Client: The target is a YbaK/aminoacyl-tRNA synthetase-associated domain-containing protein from Pseudomonadota.

Target sequence: MSLETVVAVLKEKASDIEIVDIGRNHTTAIISELWRLQPAQVAKTLLLQTRNGWVVVVTCGDSRLDNRKLKDQFGGRARVAAAPEAEALTGHPVGGICPLGLRDPLPVYLDIGLRRFNEVVPGAGSTTHAFRIAPARLCIISEGRWVDICGSIPA

Starting minibinder: NKFLKRLKKIIDRLEKIIVALQKGHKEVVRRLREREEEGIDENDEETKKLKKKKKMFEKLIKKWANIDNDMFQLYWKYKKLLKKLKKKQ

A model of the two together, with the target as the first chain:
Amino acid sequence: MSLETVVAVLKEKASDIEIVDIGRNHTTAIISELWRLQPAQVAKTLLLQTRNGWVVVVTCGDSRLDNRKLKDQFGGRARVAAAPEAEALTGHPVGGICPLGLRDPLPVYLDIGLRRFNEVVPGAGSTTHAFRIAPARLCIISEGRWVDICGSIPA
Amino acid sequence: NKFLKRLKKIIDRLEKIIVALQKGHKEVVRRLREREEEGIDENDEETKKLKKKKKMFEKLIKKWANIDNDMFQLYWKYKKLLKKLKKKQ
Repeated sequence: MSLETVVAVLKEKASDIEIVDIGRNHTTAIISELWRLQPAQVAKTLLLQTRNGWVVVVTCGDSRLDNRKLKDQFGGRARVAAAPEAEALTGHPVGGICPLGLRDPLPVYLDIGLRRFNEVVPGAGSTTHAFRIAPARLCIISEGRWVDICGSIPA
Repeated sequence: NKFLKRLKKIIDRLEKIIVALQKGHKEVVRRLREREEEGIDENDEETKKLKKKKKMFEKLIKKWANIDNDMFQLYWKYKKLLKKLKKKQ
């Protein structure tokens, strides 16, 4: 259902990108070993409740949201949705939430930390599938906007 | 820093190019969807031209997105270097 929607979006907007069946529920470790990626390249997708409504936020896997930056970006406190809320709003399973193929249109924001990498692995609308994509392409096909909302990463 | 500002301007210009390409791609996708809904045959010559145009936009977007990523990685590395130099002061 959600996987099929993500596949359809990729077929329509980036037909060269192939979703890979991992064959089991994937983790950051499984994905990073499979493709020899840093854990940070396995992106996480969060749903945030802001004063202006729900938004989708994509960050590096090892990043933490910075409350001060969230206030600057969204004009107030932002709350990370609980798992049932995130699933209900996106139509995607927790652990596989994708900024593509959302049930209802939501604003998509991508943290600039993602731009450090040639490829990232976002959720695929499934906990058993994955795909690799350049951050700029993900931003384009999700119709998202770049933001700076995560804390500094130690050198 | 003058170099960081120049890099940021180049990145902003690249992103404007990508936005323009995305707009063209979106229009082609819209036209293809309309023709599908009208029941026009896949082998129709105008539909074939639109499909070729769609792939052209996708190739260009991929190419420019890779350049944008490379430029931003340079920007990010230089910005980190400057922060380290400031901390040593």

Consultant: Every structure and outcome here is a prediction, with no binding measurements behind it.

Client: What happens with asparagine in place of the binder's Glu15 and phenylalanine in place of Lys62?

Consultant: Glu15, on the first helix, forms a salt bridge with target Arg115; Lys62, on the second, forms one with target Asp16 and contacts Arg137. The mutant scores below the start, which we keep. No reliable pose emerges, and removing either charge pair could be responsible.

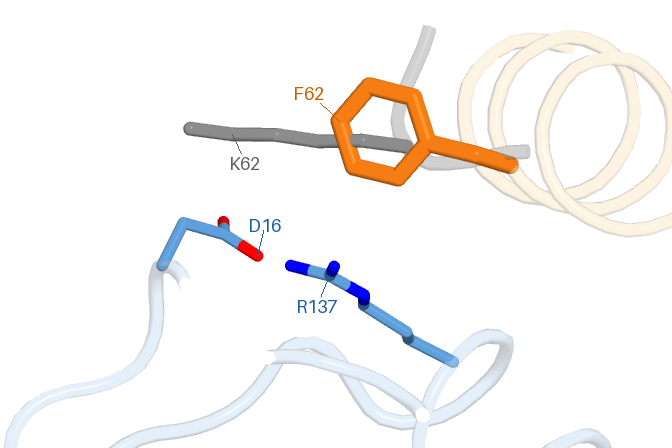
Phenylalanine in place of Lys62 near target Asp16 and Arg137, with the old side chain gray, the new orange and target residues blue. In every panel, a dashed line is a polar contact in that particular model; a bond that most other predictions lack is treated as absent in the text.

Client: And serine in place of Asn69, with glutamate in place of Phe72?

Consultant: On the second helix, Asn69 skims the target around Asn118, while Phe72 rests against target Arg115. This is a large predicted loss, with no dependable pose. Losing the ring's broad packing surface may matter, though the replacements cannot be separated.

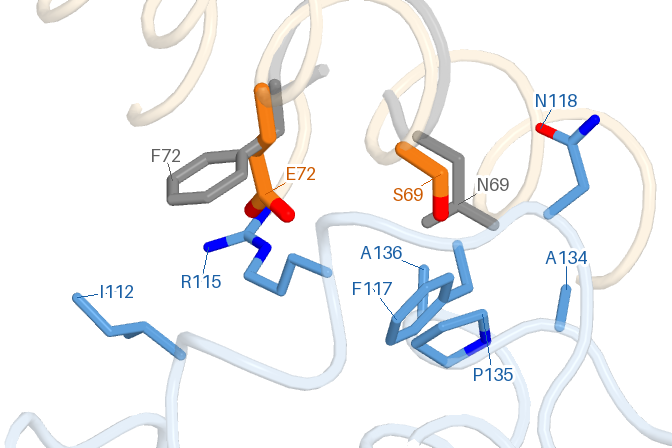
Serine and glutamate in place of Asn69 and Phe72, overlaid on the earlier pose near target Arg115 and Asn118.

Client: What about threonine in place of Asn69, alone?

Consultant: Asn69 only grazes target Arg115, Phe117, Asn118 and Ala134 through Ala136. The modelled interaction gets much stronger, making this the best design so far. Thr69 packs against target Asn118, perhaps because its compact, branched side chain suits that loop.

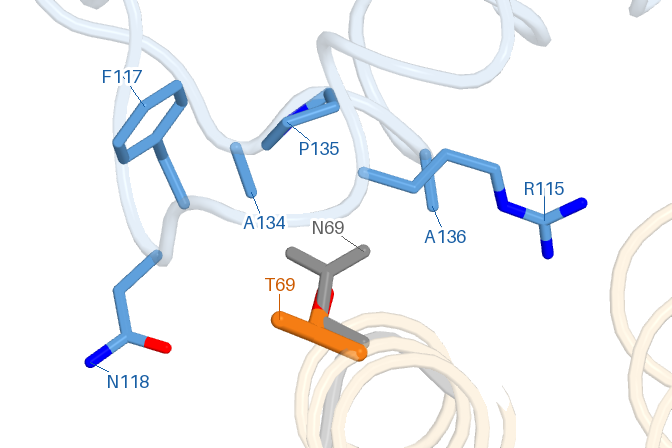
Threonine in place of Asn69, beside target Phe117 and Asn118.

Client: Tryptophan in place of Ile18, plus asparagine in place of Asp70?

Consultant: Ile18, on the first helix, leans on target Ile140; Asp70 hardly reaches target Asn118. The mutant is far inferior by the score and cannot be placed reliably. Tryptophan may be too bulky here, but its effect is not isolated.

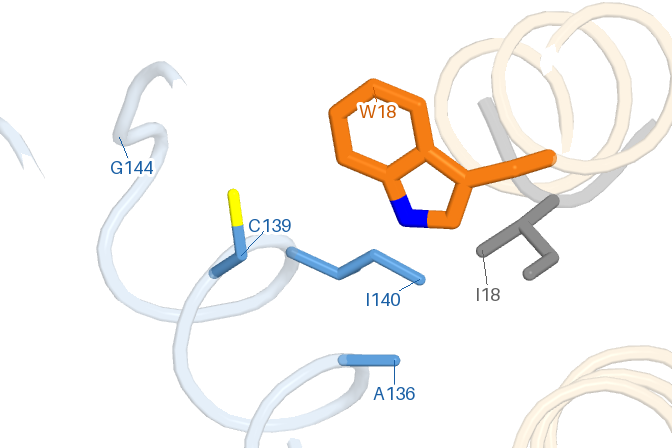
Tryptophan in place of Ile18, near target Ala136 and Ile140.

Client: How about aspartate in place of Glu15 and isoleucine in place of Thr69?

Consultant: Glu15 pairs with target Arg115, and Thr69 sits against target Asn118. The mutant scores far below the best design so far, and its pose is uncertain. Aspartate shortens the acid's reach, while isoleucine trades a hydroxyl for bulk beside a polar loop; either might hurt.

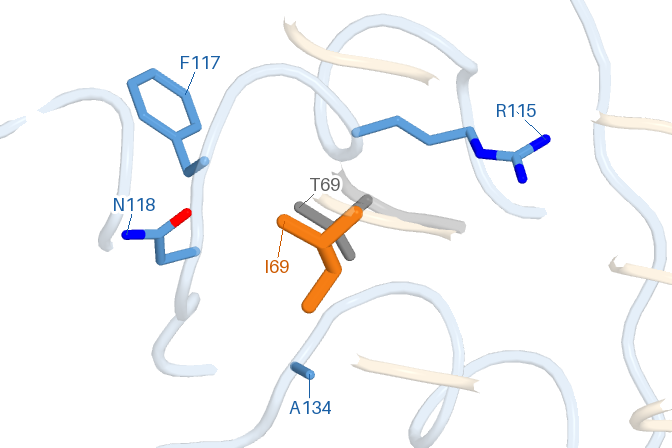
Isoleucine in place of Thr69, near target Phe117 and Asn118.

Client: Proline in place of Val19, with alanine in place of Lys26?

Consultant: On the first helix, Val19 brushes target Ile140 and Lys26 forms a salt bridge with target Glu143. The pair is predicted to destabilize the complex greatly. Pro19 packs against Ile140, but the bridge goes, as do hydrogen bonds to the target backbone at Lys11 and Ser15. Proline lacks a backbone NH and may distort the helix.

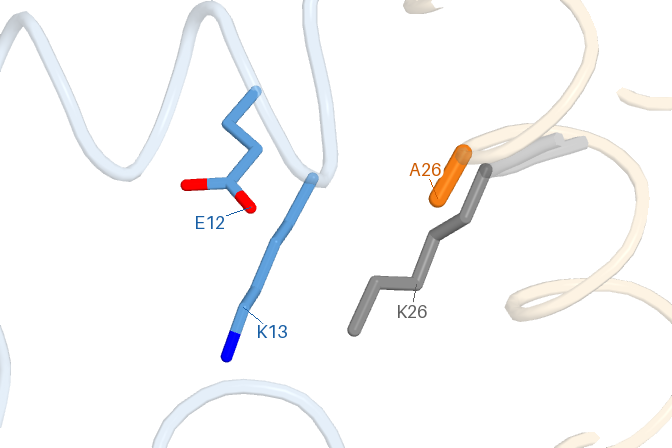
Alanine in place of Lys26 near target Glu12 and Lys13, with the old binder overlaid on the new pose.

Client: Aspartate in place of Glu58, and asparagine in place of Asp68?

Consultant: On the second helix, Glu58 contacts target Ala14 and hydrogen-bonds to Ser15, close to the like-charged Asp16. Binder Asp68 bridges to target Arg115. The result is a predicted loss. Asp58 keeps one bond to Ser15 and stays near Asp16, while Asn68 offers Arg115 only a hydrogen bond. The missing charge pair plausibly contributes.

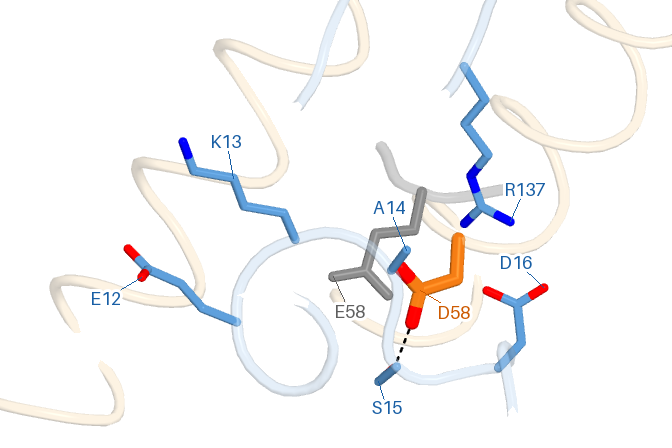
Aspartate in place of Glu58, near target Ser15 and Asp16.

Client: What of phenylalanine in place of Glu15, with alanine in place of Lys26?

Consultant: The old residues form salt bridges with target Arg115 and Glu143, respectively. The mutant is far superior by the score and becomes the best design so far. The pose shifts: Phe15 nestles against target Ala136, Cys139, Ile140 and Trp146, and binder Gln22 gains hydrogen bonds to target Lys13 and Arg137. Ala26 makes no lasting contact, so covering that hydrophobic patch is the likelier explanation, although the replacements come together.

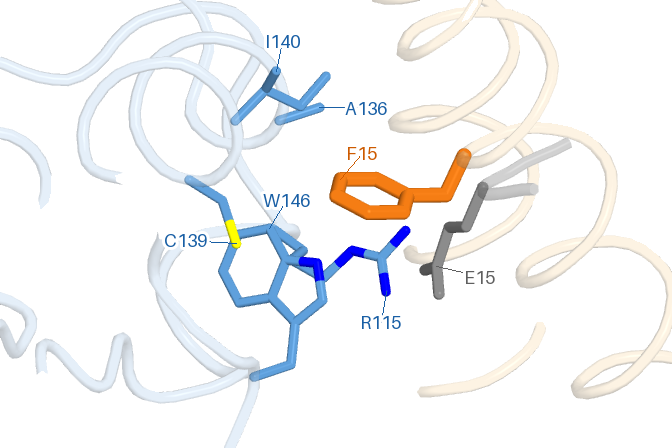
Phenylalanine in place of Glu15, with target Ala136, Cys139, Ile140 and Trp146.

Client: Lysine in place of Val19, and isoleucine in place of Glu58?

Consultant: Val19 now lies against target Ile140, and Glu58 against target Asp16. This scores above the best design so far, so both replacements carry forward. Each new side chain keeps that contact, and binder His25 gains hydrogen bonds to target Ser15. Relief of repulsion near Asp16 may help, though Lys19 could share the credit.

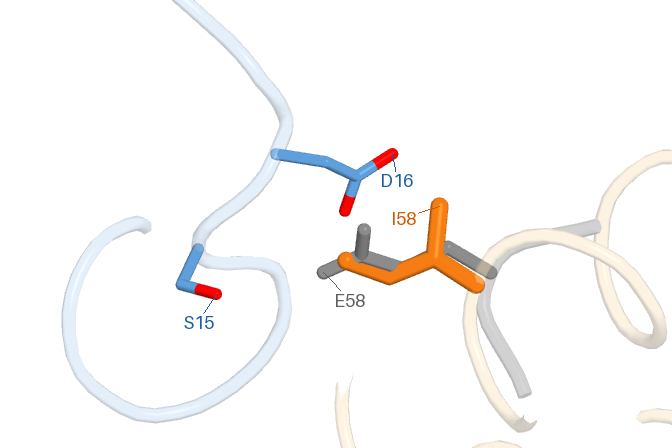
Isoleucine in place of Glu58, beside target Ser15 and Asp16.

Client: Leucine in place of Ile18?

Consultant: Ile18 packs against target Ile140. The score is essentially level, so isoleucine stays. Leu18 adds target Ala136, while a few contacts elsewhere lapse. Either medium-sized hydrophobic residue seems to fit.

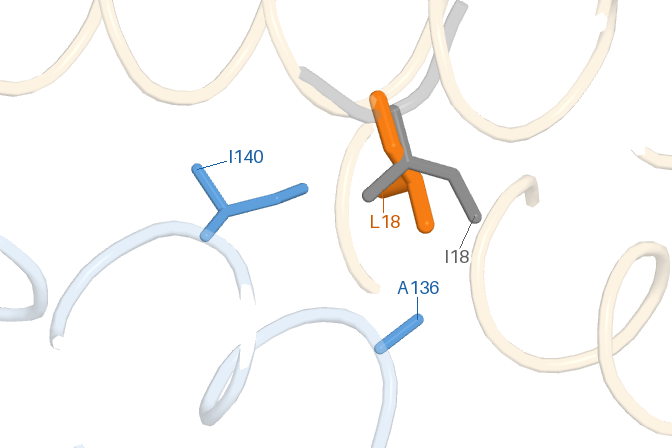
Leucine in place of Ile18, with target Ala136 and Ile140.

Client: Histidine in place of Asp68, together with tryptophan in place of Phe72?

Consultant: Asp68 pairs with target Arg115, and Phe72 covers target Ile112, Arg115 and Arg116. The modelled interaction gets much weaker. The binder adopts a different pose, where neither new residue holds a contact. Lost charge, added bulk or both may dislodge it.

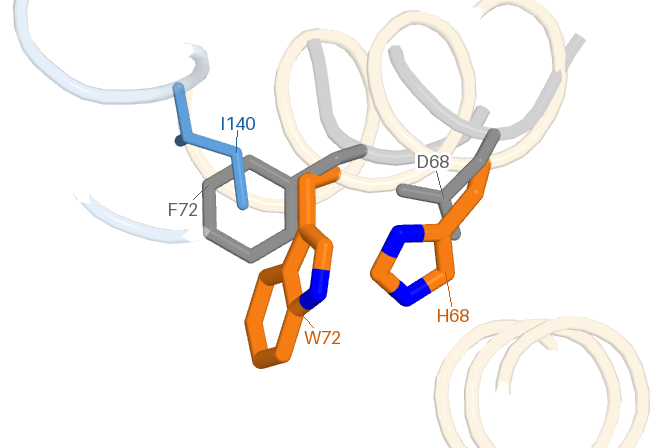
Histidine and tryptophan in place of Asp68 and Phe72, with target Ile140 and the old binder overlaid on the new pose.

Client: Alanine in place of Arg33?

Consultant: Arg33, on the first helix, now scarcely reaches target Glu12. The prediction hardly moves, and we keep arginine. Ala33 has no stable contact, suggesting this position contributes little in the current pose.

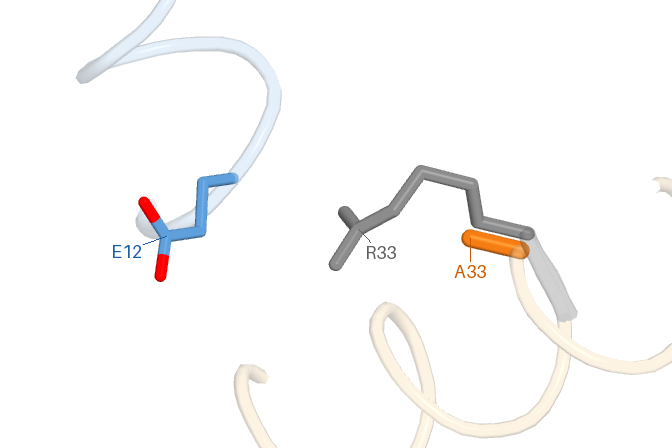
Alanine in place of Arg33, near target Glu12.

Client: Phenylalanine in place of Trp76, and glutamate in place of Lys83?

Consultant: On the second helix, Trp76 lies against target Ile112, Arg116 and Ile153, while Lys83 grazes target Ser152. The mutant is inferior by the score. Phe76 retains those partners and adds target Gly113; Glu83 makes no persistent contact. The contacts don't explain the loss, though the smaller ring might bury less surface.

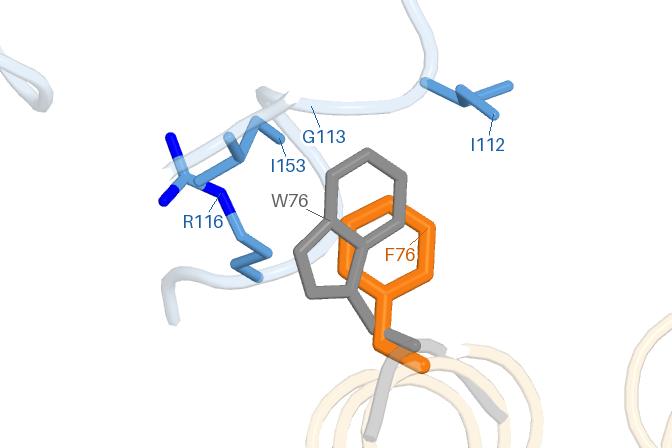
Phenylalanine in place of Trp76, with target Ile112, Gly113, Arg116 and Ile153.

Client: Aspartate in place of Thr69?

Consultant: Thr69 now hydrogen-bonds to the backbone of target Phe117 and packs against Phe117 and Asn118. The replacement brings a large predicted loss. Asp69 instead engages target Arg115, through a salt bridge, along with Pro135 and Ala136, while binder Gln22 loses target Arg137. The new bridge may not repay the cost of partly burying a charge and leaving the original loop contacts.

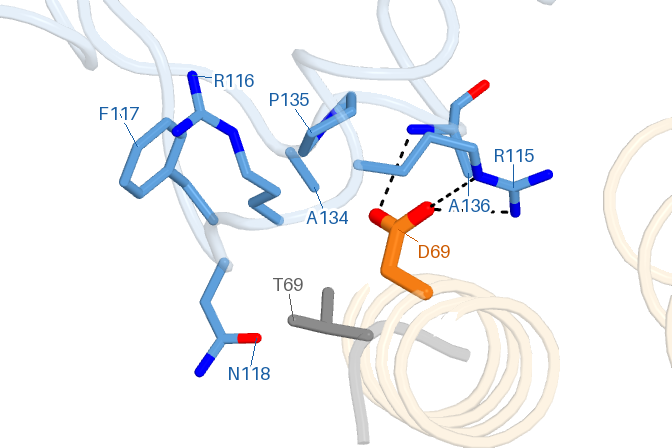
Aspartate in place of Thr69, near target Arg115, Phe117, Pro135 and Ala136.

Client: Histidine in place of Arg33, with tryptophan in place of Ile61?

Consultant: Arg33 brushes target Glu12; Ile61, on the second helix, contacts target Arg137. The mutant scores far below the best design so far. His33 holds no contact, and Trp61 still meets Arg137, but binder Gln22 no longer packs there. Since position 33 tolerates alanine, crowding by tryptophan is the likelier cause.

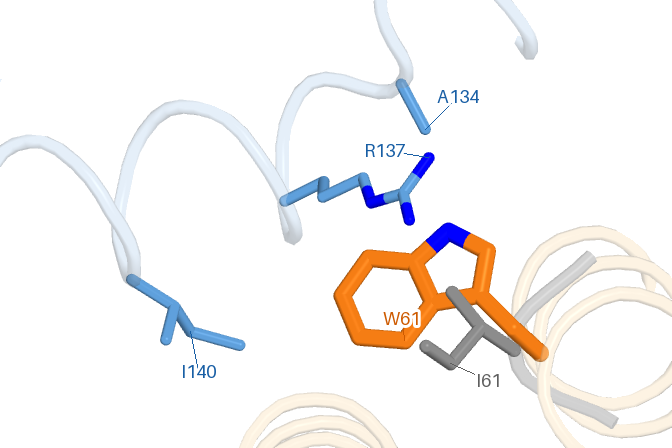
Tryptophan in place of Ile61, near target Arg137 and Ile140.

Client: Isoleucine in place of Val29, and arginine in place of Lys83?

Consultant: Val29, on the first helix, contacts target Glu12, and Lys83 skims target Ser152. The score is about the same, so neither is adopted. Ile29 adds target Lys13, Arg83 remains marginal, and binder His25 loses its bonds to target Ser15. These small changes may offset one another.

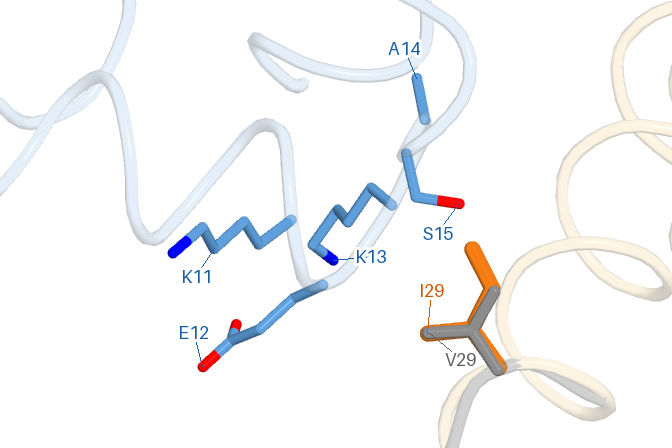
Isoleucine in place of Val29, near target Glu12 and Lys13.

Client: Asparagine in place of Thr69, with glutamine in place of Lys80?

Consultant: Thr69 engages target Phe117 and Asn118; Lys80 lightly touches the target's tail, Ile153 through Ala155. There is no clear predicted change, and the design stays as it is. Gln80 loses touch, while Asn69 hydrogen-bonds to the target backbone at Arg115 and Phe117 and packs against Asn118. Threonine's earlier advantage may therefore depend on the pose.

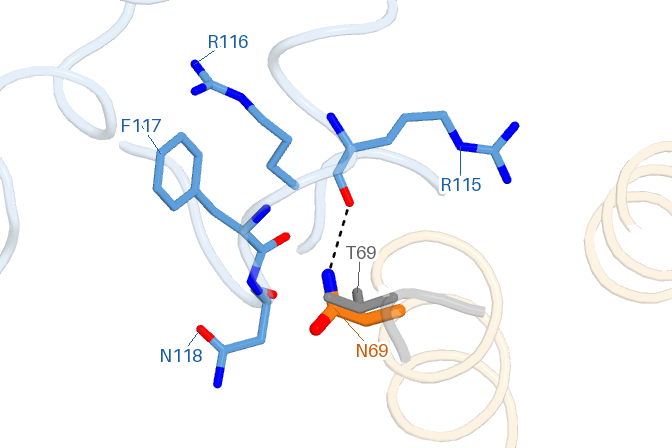
Asparagine in place of Thr69, with target Arg115, Phe117 and Asn118.

Client: Alanine in place of Asp68?

Consultant: Asp68 forms the salt bridge with target Arg115. This is predicted to destabilize the complex greatly. The pose shifts and Ala68 holds no target contact. As a lone replacement, it suggests the bridge anchors the binder, consistent with the losses in the mutants carrying asparagine or histidine here.

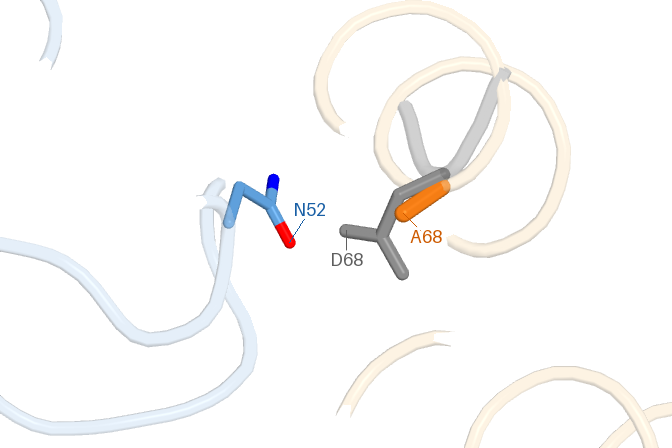
Alanine in place of Asp68, with target Asn52 and the old binder overlaid on the new pose.

Client: Which design comes out best overall?

Consultant: The one carrying Phe15, Lys19, Ala26, Ile58 and Thr69. It scores far above the start, and its interface is predicted with confidence.

Final sequence: NKFLKRLKKIIDRLFKIIKALQKGHAEVVRRLREREEEGIDENDEETKKLKKKKKMFIKLIKKWANIDTDMFQLYWKYKKLLKKLKKKQ

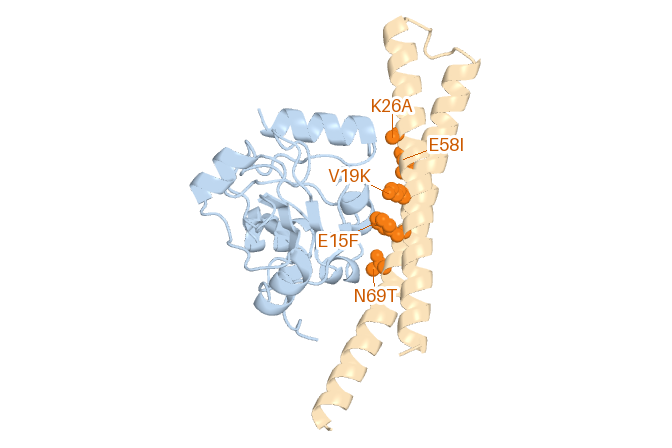
The final complex, with the target pale blue, the binder pale orange and side chains differing from the start as orange spheres.

Client: So what does this target want from a binder?

Consultant: On the binder's first helix, the predictions favor phenylalanine at 15, covering the target's hydrophobic patch around Ile140 and Trp146, and isoleucine or leucine at 18. Gln22 and His25 supply hydrogen bonds to target Lys13, Arg137 and Ser15.

On the second helix, they favor aspartate at 68 to pair with target Arg115, and a small, neutral, polar residue at 69, threonine or in the final pose asparagine, against the target's Phe117 loop. Aromatic Phe72 and Trp76 cover target Ile112 and Arg116, and an uncharged residue at 58 appears to suit target Asp16. Binder positions 26 and 33 contribute little direct contact.

The clearest things to avoid are removing Asp68 and putting aspartate at 69. Proline at 19 and tryptophan at 18, 61 or 72 also look unfavorable, although each appears only alongside another replacement.